Sequence changes in a nanobody against a small lipoprotein

The target is the small peptidoglycan-associated lipoprotein from Mesobacillus, and the binder is a nanobody. Every structure and every binding effect described here was computed, not measured in a laboratory. Residues are numbered sequentially along each chain.

Target sequence: MELNEDIKQIVFFSDDENYKQEASYYDAIIELKKEYPAEFENIVVISAANANKYYDLFKVNKFPAILIVHQEQVLANVNGIVSKDQIIEPLSAVLNND
Starting binder sequence: QVQLVETGGGLVQAGGSLRLSCAASGNISSFISIGWYRQAPGKQRELVAAIFLRGYPYYADSVQGRFTISRDNAKNAVYLQMNSLTPEDTAVYFCNAWRANRGFSGKNEDYWGQGTQVTVSS

Folding the sequences together gives this model.
């Protein structure tokens, strides 16, 4: 696993087969990219079908999911079917902190 | 490397319609999003419409219900059908494609076309 530990890494686990259930995540990504363009420059998108390869590192087994990881610690984890604000609020809290 | 070429702009009277096309040189099915931004004189560029991943369409509030985005994977193209145009829609329209890392290899890339002018007369 080749994570850049110098940055807050955004990881989006997408369930490609159920994209309509992911609408709130896409809307949140659009809004967050406006506010945090540098951080979203490094976003990694992983299909849910490949997520098993990353379970030991991220402990993600509910999809869709968006995480922020820094220095091998999960700083934010939003998963499942949630509203746009339920994604933006915790991610913004982490991205505002140094 | 991906190149994007826009066509379909022009002059149209208010209430009219135009269809923009964006042809891509590479496979666009692997992008996070592909869609359209616009920039009016003296304004910041704004997102108008985009297709995310496998087909989720996003529209800005100002165009919801009037514009329709669609994709033709066989032609590697994206279209923007613009109906009920008003002078406020006058802008240069840019095709944009956003490719993120699929996994922890490769680079995130934003690709832009050169733009096509849309002018809506009163």
């Amino acid at each position: 696993m080749e994570l850049n530990e110098d940055i807050k890494q955004i990881v989006f686990f997408s369930d490609d087969e159920n994209y309509k259930q992911e609408a709130s995540y896409y809307d949140a990504i659009i809004e967050l990219k406006k506010e945090y363009p540098a951080e979203f420059e490094n976003i990694v998108v992983i299909s849910a079908a490949n997520a098993n390869k990353y379970y030991d590192l991220f402990k993600v087994n509910k999809f869709p999911a968006i995480l922020i990881v820094h220095q091998e610690q999960v700083l934010a984890n939003v998963n499942g079917i949630v509203s746009k604000d339920q994604i933006i609020e915790p991610l913004s809290a982490v991205l505002n902190n140094d | 490397q991906v190149q994007l070429v826009e066509t379909g702009g022009g002059l149209v009277q208010a209430g009219g319609s135009l269809r923009l096309s964006c042809a891509a040189s590479g496979n666009i099915s692997s992008f996070i999003s592909i869609g359209w931004y616009r920039q009016a004189p003296g304004k910041q560029r704004e997102l108008v419409a985009a297709i995310f991943l496998r087909g989720y369409p996003y529209y800005a509030d100002s165009v919801q219900g009037r514009f329709t985005i669609s994709r033709d994977n066989a032609k590697n193209a994206v279209y923007l059908q613009m109906n009920s145009l008003t002078p406020e829609d006058t802008a240069v329209y840019f095709c944009n494609a956003w490719r993120a890392n699929r996994g922890f290899s490769g680079k995130n890339e934003d690709y832009w076309g050169q733009g096509t002018q849309v002018t809506v007369s009163s």

The first variant was Y56W/F104L. In the parent sequence, binder Y56, in CDR2, packed against target A23 and Y26 and hydrogen-bonded to target D27. Binder F104, in CDR3, sat among target M1, L3, V11, V44, I46, Y54 and F58. Predicted affinity was lower, so the parent sequence stayed unchanged. Neither new side chain was placed with confidence, which leaves no new contacts to read. Tryptophan is bulkier than tyrosine and lacks its hydroxyl, which may have hurt at position 56, but the pair cannot show which replacement mattered.

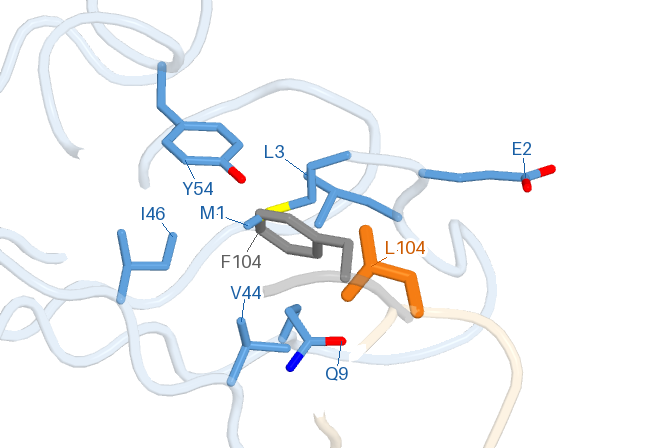
Close-up of the F104L replacement, with the old side chain in gray, the new one in orange and target residues M1, E2, L3, Q9, V44, I46 and Y54 in blue. Only one of the repeated predictions is pictured each time, with dashes for its possible hydrogen bonds; the text follows the consensus of the predictions, so the two can differ.

The next variant carried N108L alone. Binder N108, in CDR3, used its side chain to hydrogen-bond to the backbone of target E41 and I43, and it also packed against target E41 and N42. With leucine there, predicted affinity was lower than for the parent sequence, which was kept. The model gave no reliable placement for L108. A likely reason is that leucine takes up space beside these polar partners without being able to hydrogen-bond through its side chain.

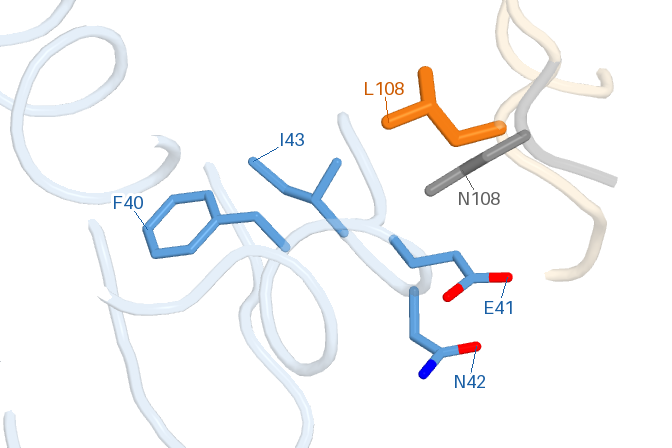
Close-up of N108L, laid onto the earlier design's pose, with target residues F40, E41, N42 and I43.

L53I/G55L/D110S came next. Binder L53, in CDR2, packed against target Y26; its neighbor G55 came only slightly near target Y19; and D110, in CDR3, formed a salt bridge with target K33. Predicted affinity was about the same, and the parent sequence was retained. I53 touched target F12 as well as Y26, and L55 now packed against Y19, while S110 held no steady contact with the target. The added greasy contact may have offset the lost salt bridge, though the three replacements were not separated.

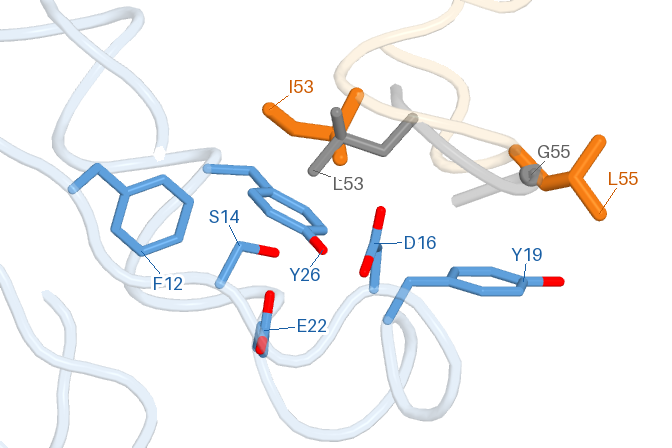
Close-up of L53I and G55L, with target residues F12, S14, D16, Y19, E22 and Y26.

N101T/F104Y returned to CDR3. Binder N101 packed against target V44 and paired backbone to backbone with target V45, while F104 still filled the greasy cluster described above. This variant's predicted affinity was lower, and it was set aside. Both new residues were modelled too uncertainly to assign contacts. Tyrosine would bring a polar hydroxyl into a mostly hydrophobic cluster, which may have counted against it, but the effect of N101T cannot be split off.

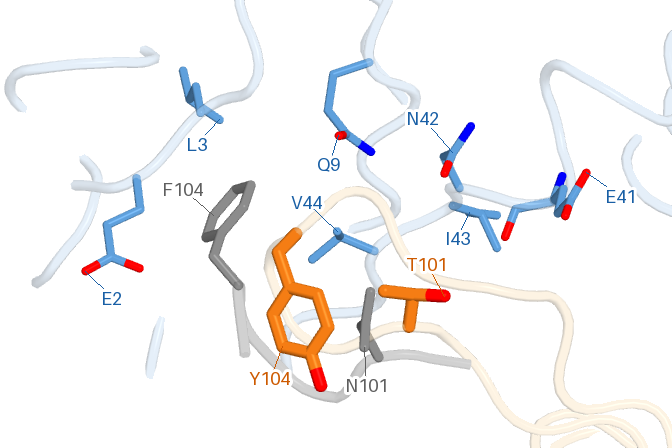
Close-up of F104Y and N101T, laid onto the earlier design's pose, with target residues E2, L3, Q9, E41, N42, I43 and V44.

F52V was a single replacement in CDR2, where binder F52 packed against target Y26 and I30. Predicted affinity was much higher, and F52V was carried forward into a new parent sequence. V52 kept its contact with Y26 but not the one with I30. Nearby, binder L53 gained target F12 and V45, and binder R54 gained a hydrogen bond to target S14, while N101 lost its backbone pairing with V45. The smaller valine may have let its neighbors settle closer to the target.

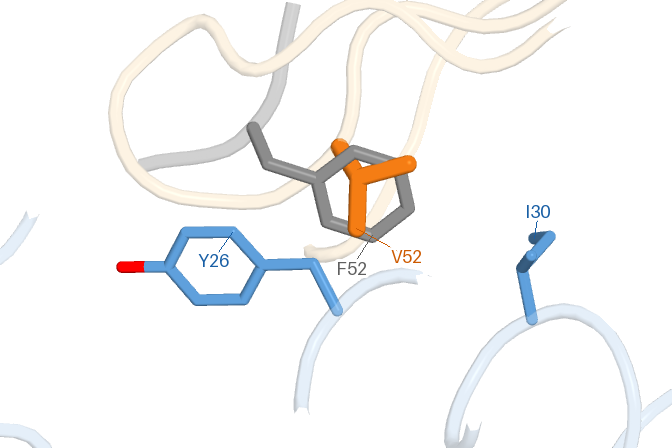
Close-up of F52V, with target residues Y26 and I30.

I32T/F104S/K107N was built on that new parent. Binder I32, in CDR1, came only slightly near target I43. F104 sat against target M1, L3, Q9, V44, I46, Y54 and F58, and K107, in CDR3, packed against target E41 and formed a salt bridge with it. Predicted affinity was much lower, and none of the three was kept. No new side chain had a dependable position. Serine is too small and polar to fill the space of a phenylalanine, a plausible contributor, but the combination hides each share.

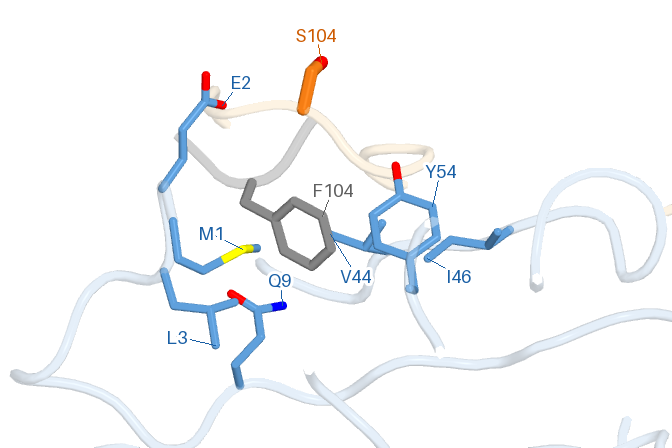
Close-up of F104S, laid onto the earlier design's pose, with target residues M1, E2, L3, Q9, V44, I46 and Y54.

Y56L tested the CDR2 tyrosine by itself. Y56 now packed against target A23, Y26 and D27 and hydrogen-bonded to D27. The variant had much lower predicted affinity than the parent sequence, which stayed in place. L56 kept only a hydrogen bond from its backbone to D27. Elsewhere, binder R54 lost its bond to target S14, K107 lost its contact and salt bridge with target E41, and binder D110 came close to E41, which carries the same charge. Leucine has neither an aromatic ring nor a hydroxyl, which probably explains the loss at position 56 itself.

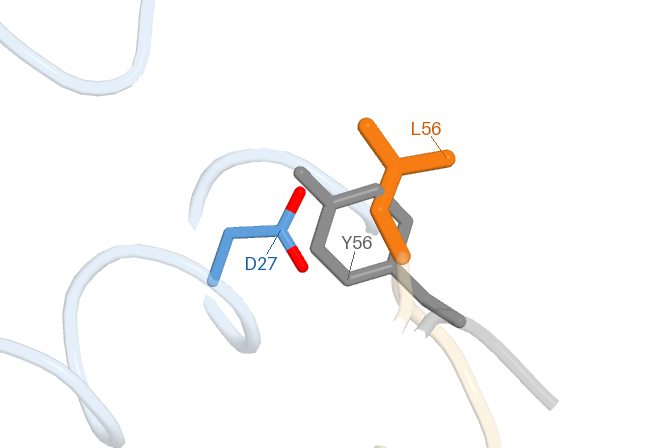
Close-up of Y56L, with the old binder laid onto the new pose and target residue D27.

N108R revisited position 108. Besides its side-chain hydrogen bonds to the backbone of target E41 and I43, N108 paired backbone to backbone with E41 and packed against it. Predicted affinity was much lower, and asparagine remained in the parent sequence. R108 could not be placed confidently. Arginine is much longer than asparagine, so it may simply have been too large for this spot.

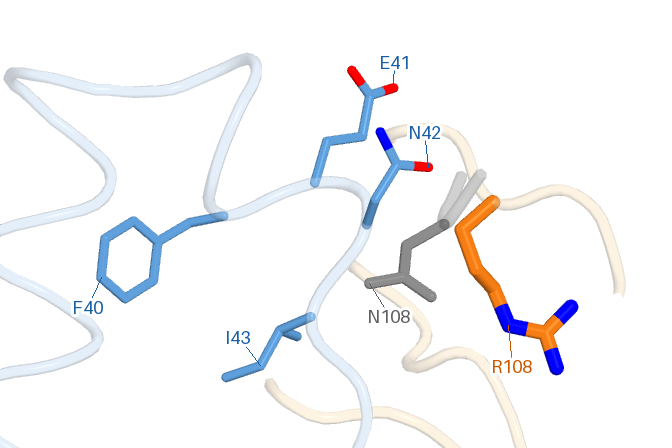
Close-up of N108R, with target residues F40, E41, N42 and I43.

R54H/G103D/E109R combined one CDR2 and two CDR3 replacements. Binder R54 hydrogen-bonded to target S14, formed a salt bridge with target D16, and packed against D16, Y19 and Y26. G103 came only slightly near target V44, and E109 had no steady target contact. Predicted affinity was higher, and all three joined the parent sequence. H54 kept a hydrogen bond to D16 and packed against D16 and Y19; D103 lay slightly near V44 and Y54; R109 still touched nothing steadily. Binder I32, N101 and R102 all gained contact with target V45, while L53 lost its own there and K107 let go of E41. The contacts do not show which replacement helped.

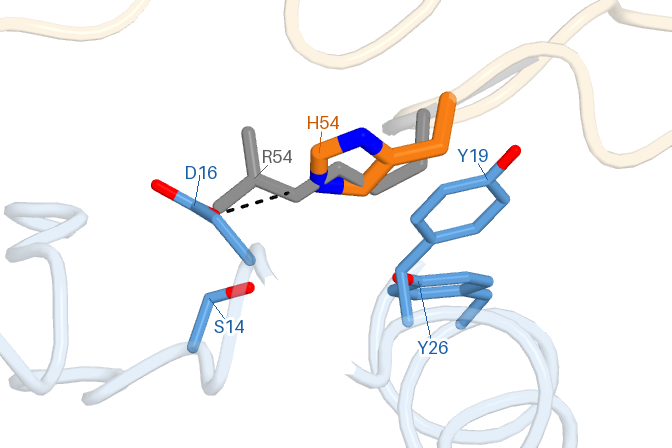
Close-up of R54H, with target residues S14, D16, Y19 and Y26.

L53F/N101S followed. L53 packed against target F12 and Y26, and N101 paired through its backbone with target V45. Predicted affinity was lower, so leucine and asparagine stayed. F53 actually reached more of the target, touching F12, Y26, I29 and V45, and S101 preserved the backbone pairing. However, binder I32 lost V45, and binder Y58 traded its packing on target D27 and E31 for a hydrogen bond to K34. The larger ring may have pushed neighbors out of place.

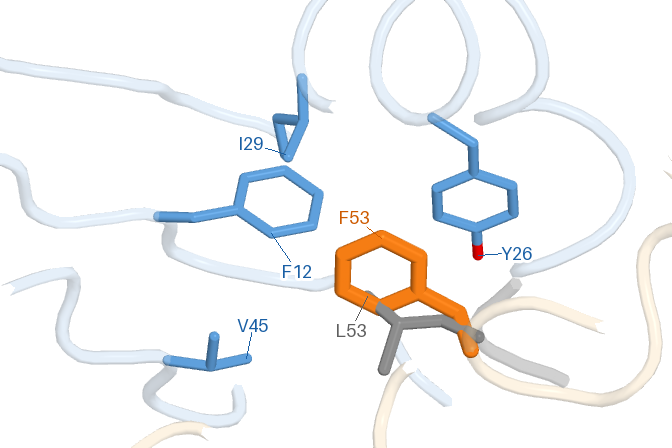
Close-up of L53F, with target residues F12, Y26, I29 and V45.

I32V/Y58S/N108F touched three loops. Binder I32 packed against target V45. Y58, in CDR2, packed against target D27, I30 and E31 and hydrogen-bonded to E31. N108 kept its side-chain hydrogen bonds to the backbone of E41 and I43. Predicted affinity was much lower, and the parent sequence was left as it was. V32 and F108 had only slight contact, while S58 kept just a hydrogen bond to D27. Binder Y56 also lost its packing and hydrogen bond at D27. Serine is too small to replace tyrosine's broad contact, but the three effects remain entangled.

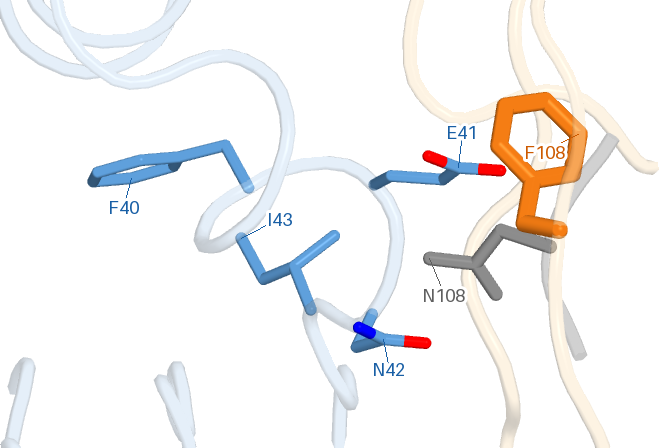
Close-up of N108F, with target residues F40, E41, N42 and I43.

H54Y/Y58R changed two CDR2 positions. H54 hydrogen-bonded to target D16 and packed against D16 and Y19, while Y58 made the contacts just described with D27, I30 and E31. Predicted affinity was much lower, and neither replacement was kept. Y54 still packed against D16 and Y19 but lost the hydrogen bond, and R58 came only slightly near D27. Arginine's charge might have suited the acidic D27 and E31, yet it did not recover the tyrosine's contacts. The pair leaves the blame undivided.

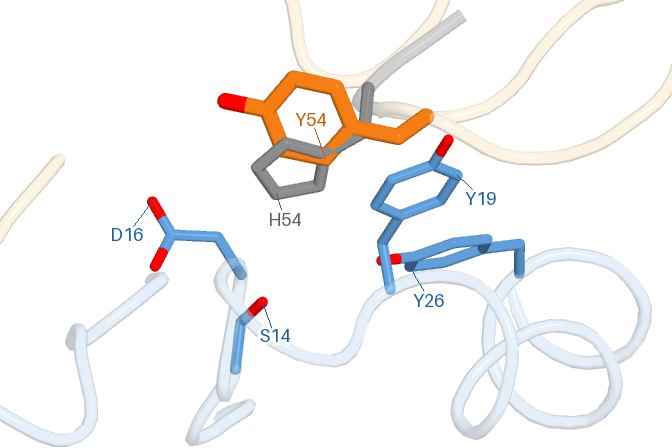
Close-up of H54Y, with target residues S14, D16, Y19 and Y26.

S33V was a lone CDR1 replacement at a serine that came only slightly near target I30. Predicted affinity was much lower, and serine stayed. V33 did pack against I30, and a few contacts appeared elsewhere, but binder Y58 lost both its packing and its hydrogen bond at target E31, and I32 lost V45. The extra bulk may have disturbed these neighbors, at more cost than its own contact repaid.

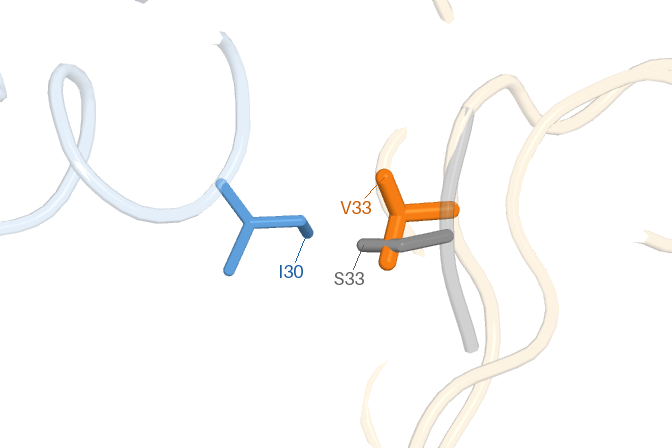
Close-up of S33V, with target residue I30.

F104L/N108G paired two CDR3 replacements. F104 touched target M1, L3, Q9, V11, V44, I46, Y54 and F58, and N108 held the backbone of E41 and I43 through its side chain. Predicted affinity was about the same, and the parent sequence was retained. L104 kept M1, L3, V44, Y54 and F58, while G108 hydrogen-bonded to target N42 through its backbone. Binder W98 also gained packing on E41 and a hydrogen bond to its backbone. These gains may have balanced leucine's smaller reach.

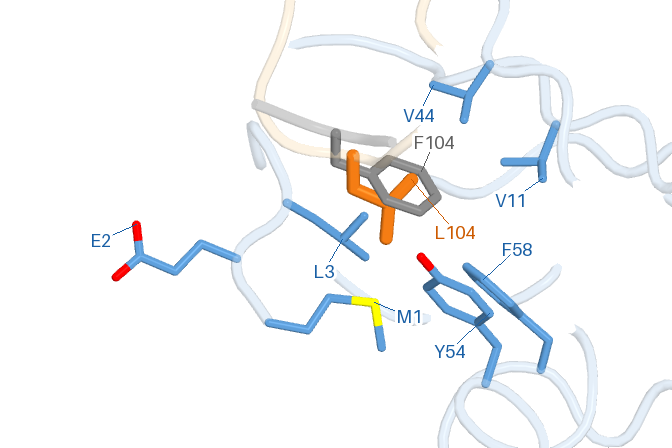
Close-up of F104L, with target residues M1, E2, L3, V11, V44, Y54 and F58.

D110Y replaced the CDR3 aspartate that formed a salt bridge with target K33. Predicted affinity was about the same, and aspartate was kept. Y110 packed against K33 and E41 instead, so contact from the large ring may have made up for the lost charge pairing.

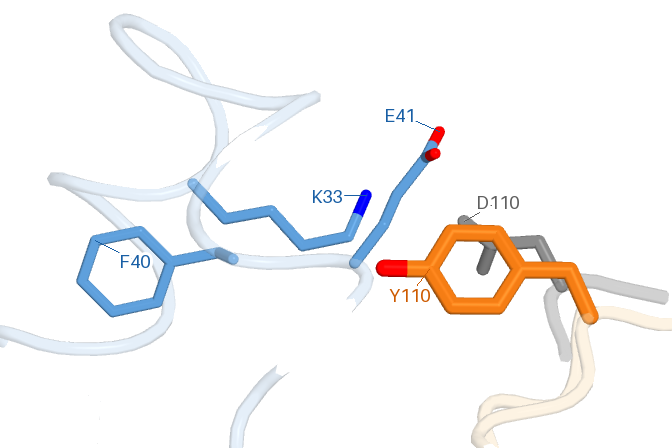
Close-up of D110Y, with target residues K33, F40 and E41.

K107Y/N108G placed the glycine beside a new neighbor, this time with F104 intact. K107 came only slightly near target N42, and N108 made its usual side-chain hydrogen bonds to the backbone of E41 and I43. Predicted affinity was higher, and both replacements were carried forward. Y107 still had only slight contact with N42. G108 hydrogen-bonded to N42 through its backbone, and W98 again gained E41. Glycine's small size may have allowed that closer approach, though any share owed to Y107 is unresolved.

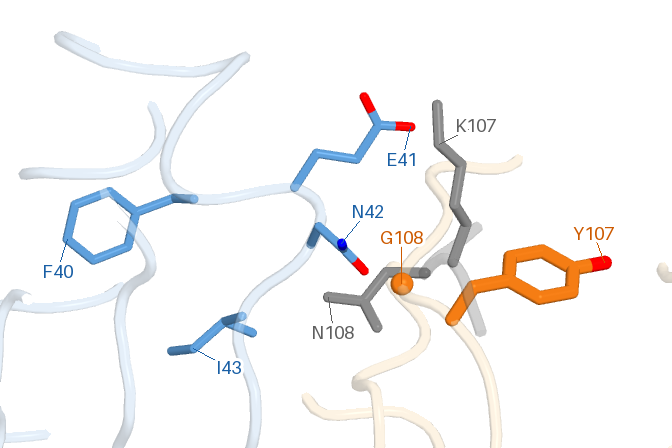
Close-up of N108G and K107Y, with target residues F40, E41, N42 and I43.

The best design overall was therefore the starting nanobody with F52V, R54H, G103D, K107Y, N108G and E109R. Its predicted affinity was much higher than that of the starting design.

Final binder sequence: QVQLVETGGGLVQAGGSLRLSCAASGNISSFISIGWYRQAPGKQRELVAAIVLHGYPYYADSVQGRFTISRDNAKNAVYLQMNSLTPEDTAVYFCNAWRANRDFSGYGRDYWGQGTQVTVSS

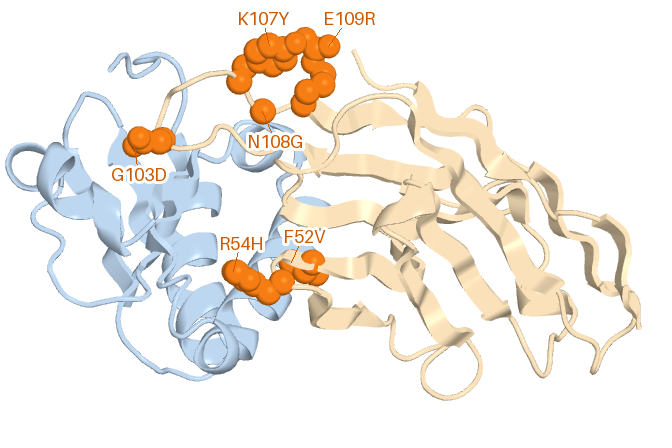
The whole final complex, with the target in pale blue, the binder in pale orange and the side chains that differ from the start shown as orange spheres.

Taken together, the predictions favor a binder that meets this target with a few well-fitted aromatic residues and small residues between them. Y56 is the clearest requirement: it needs both a ring and a hydroxyl for target A23, Y26 and D27, and leucine alone was costly. Y58 probably matters for D27, I30 and E31, though it was changed only in combinations. Position 52 favors compact valine over phenylalanine, and position 33 should stay small.

In CDR3, position 104 wants a large hydrophobic side chain for target M1, L3, V44, I46, Y54 and F58. Phenylalanine is the safest choice, leucine was tolerated in one pairing, and serine and tyrosine appeared only in weaker combinations. W98 was never varied, but it spans target I29, K33, F40, E41 and I43 in the final model. Position 108 should avoid leucine, arginine and probably phenylalanine; glycine did well, but only in pairs. D110 can pair with K33, yet that charge seems replaceable. H54 near D16, and D103 near K53 and Y54, fit the final model, but their separate value is untested. Above all, an added contact is not a gain if it displaces its neighbors.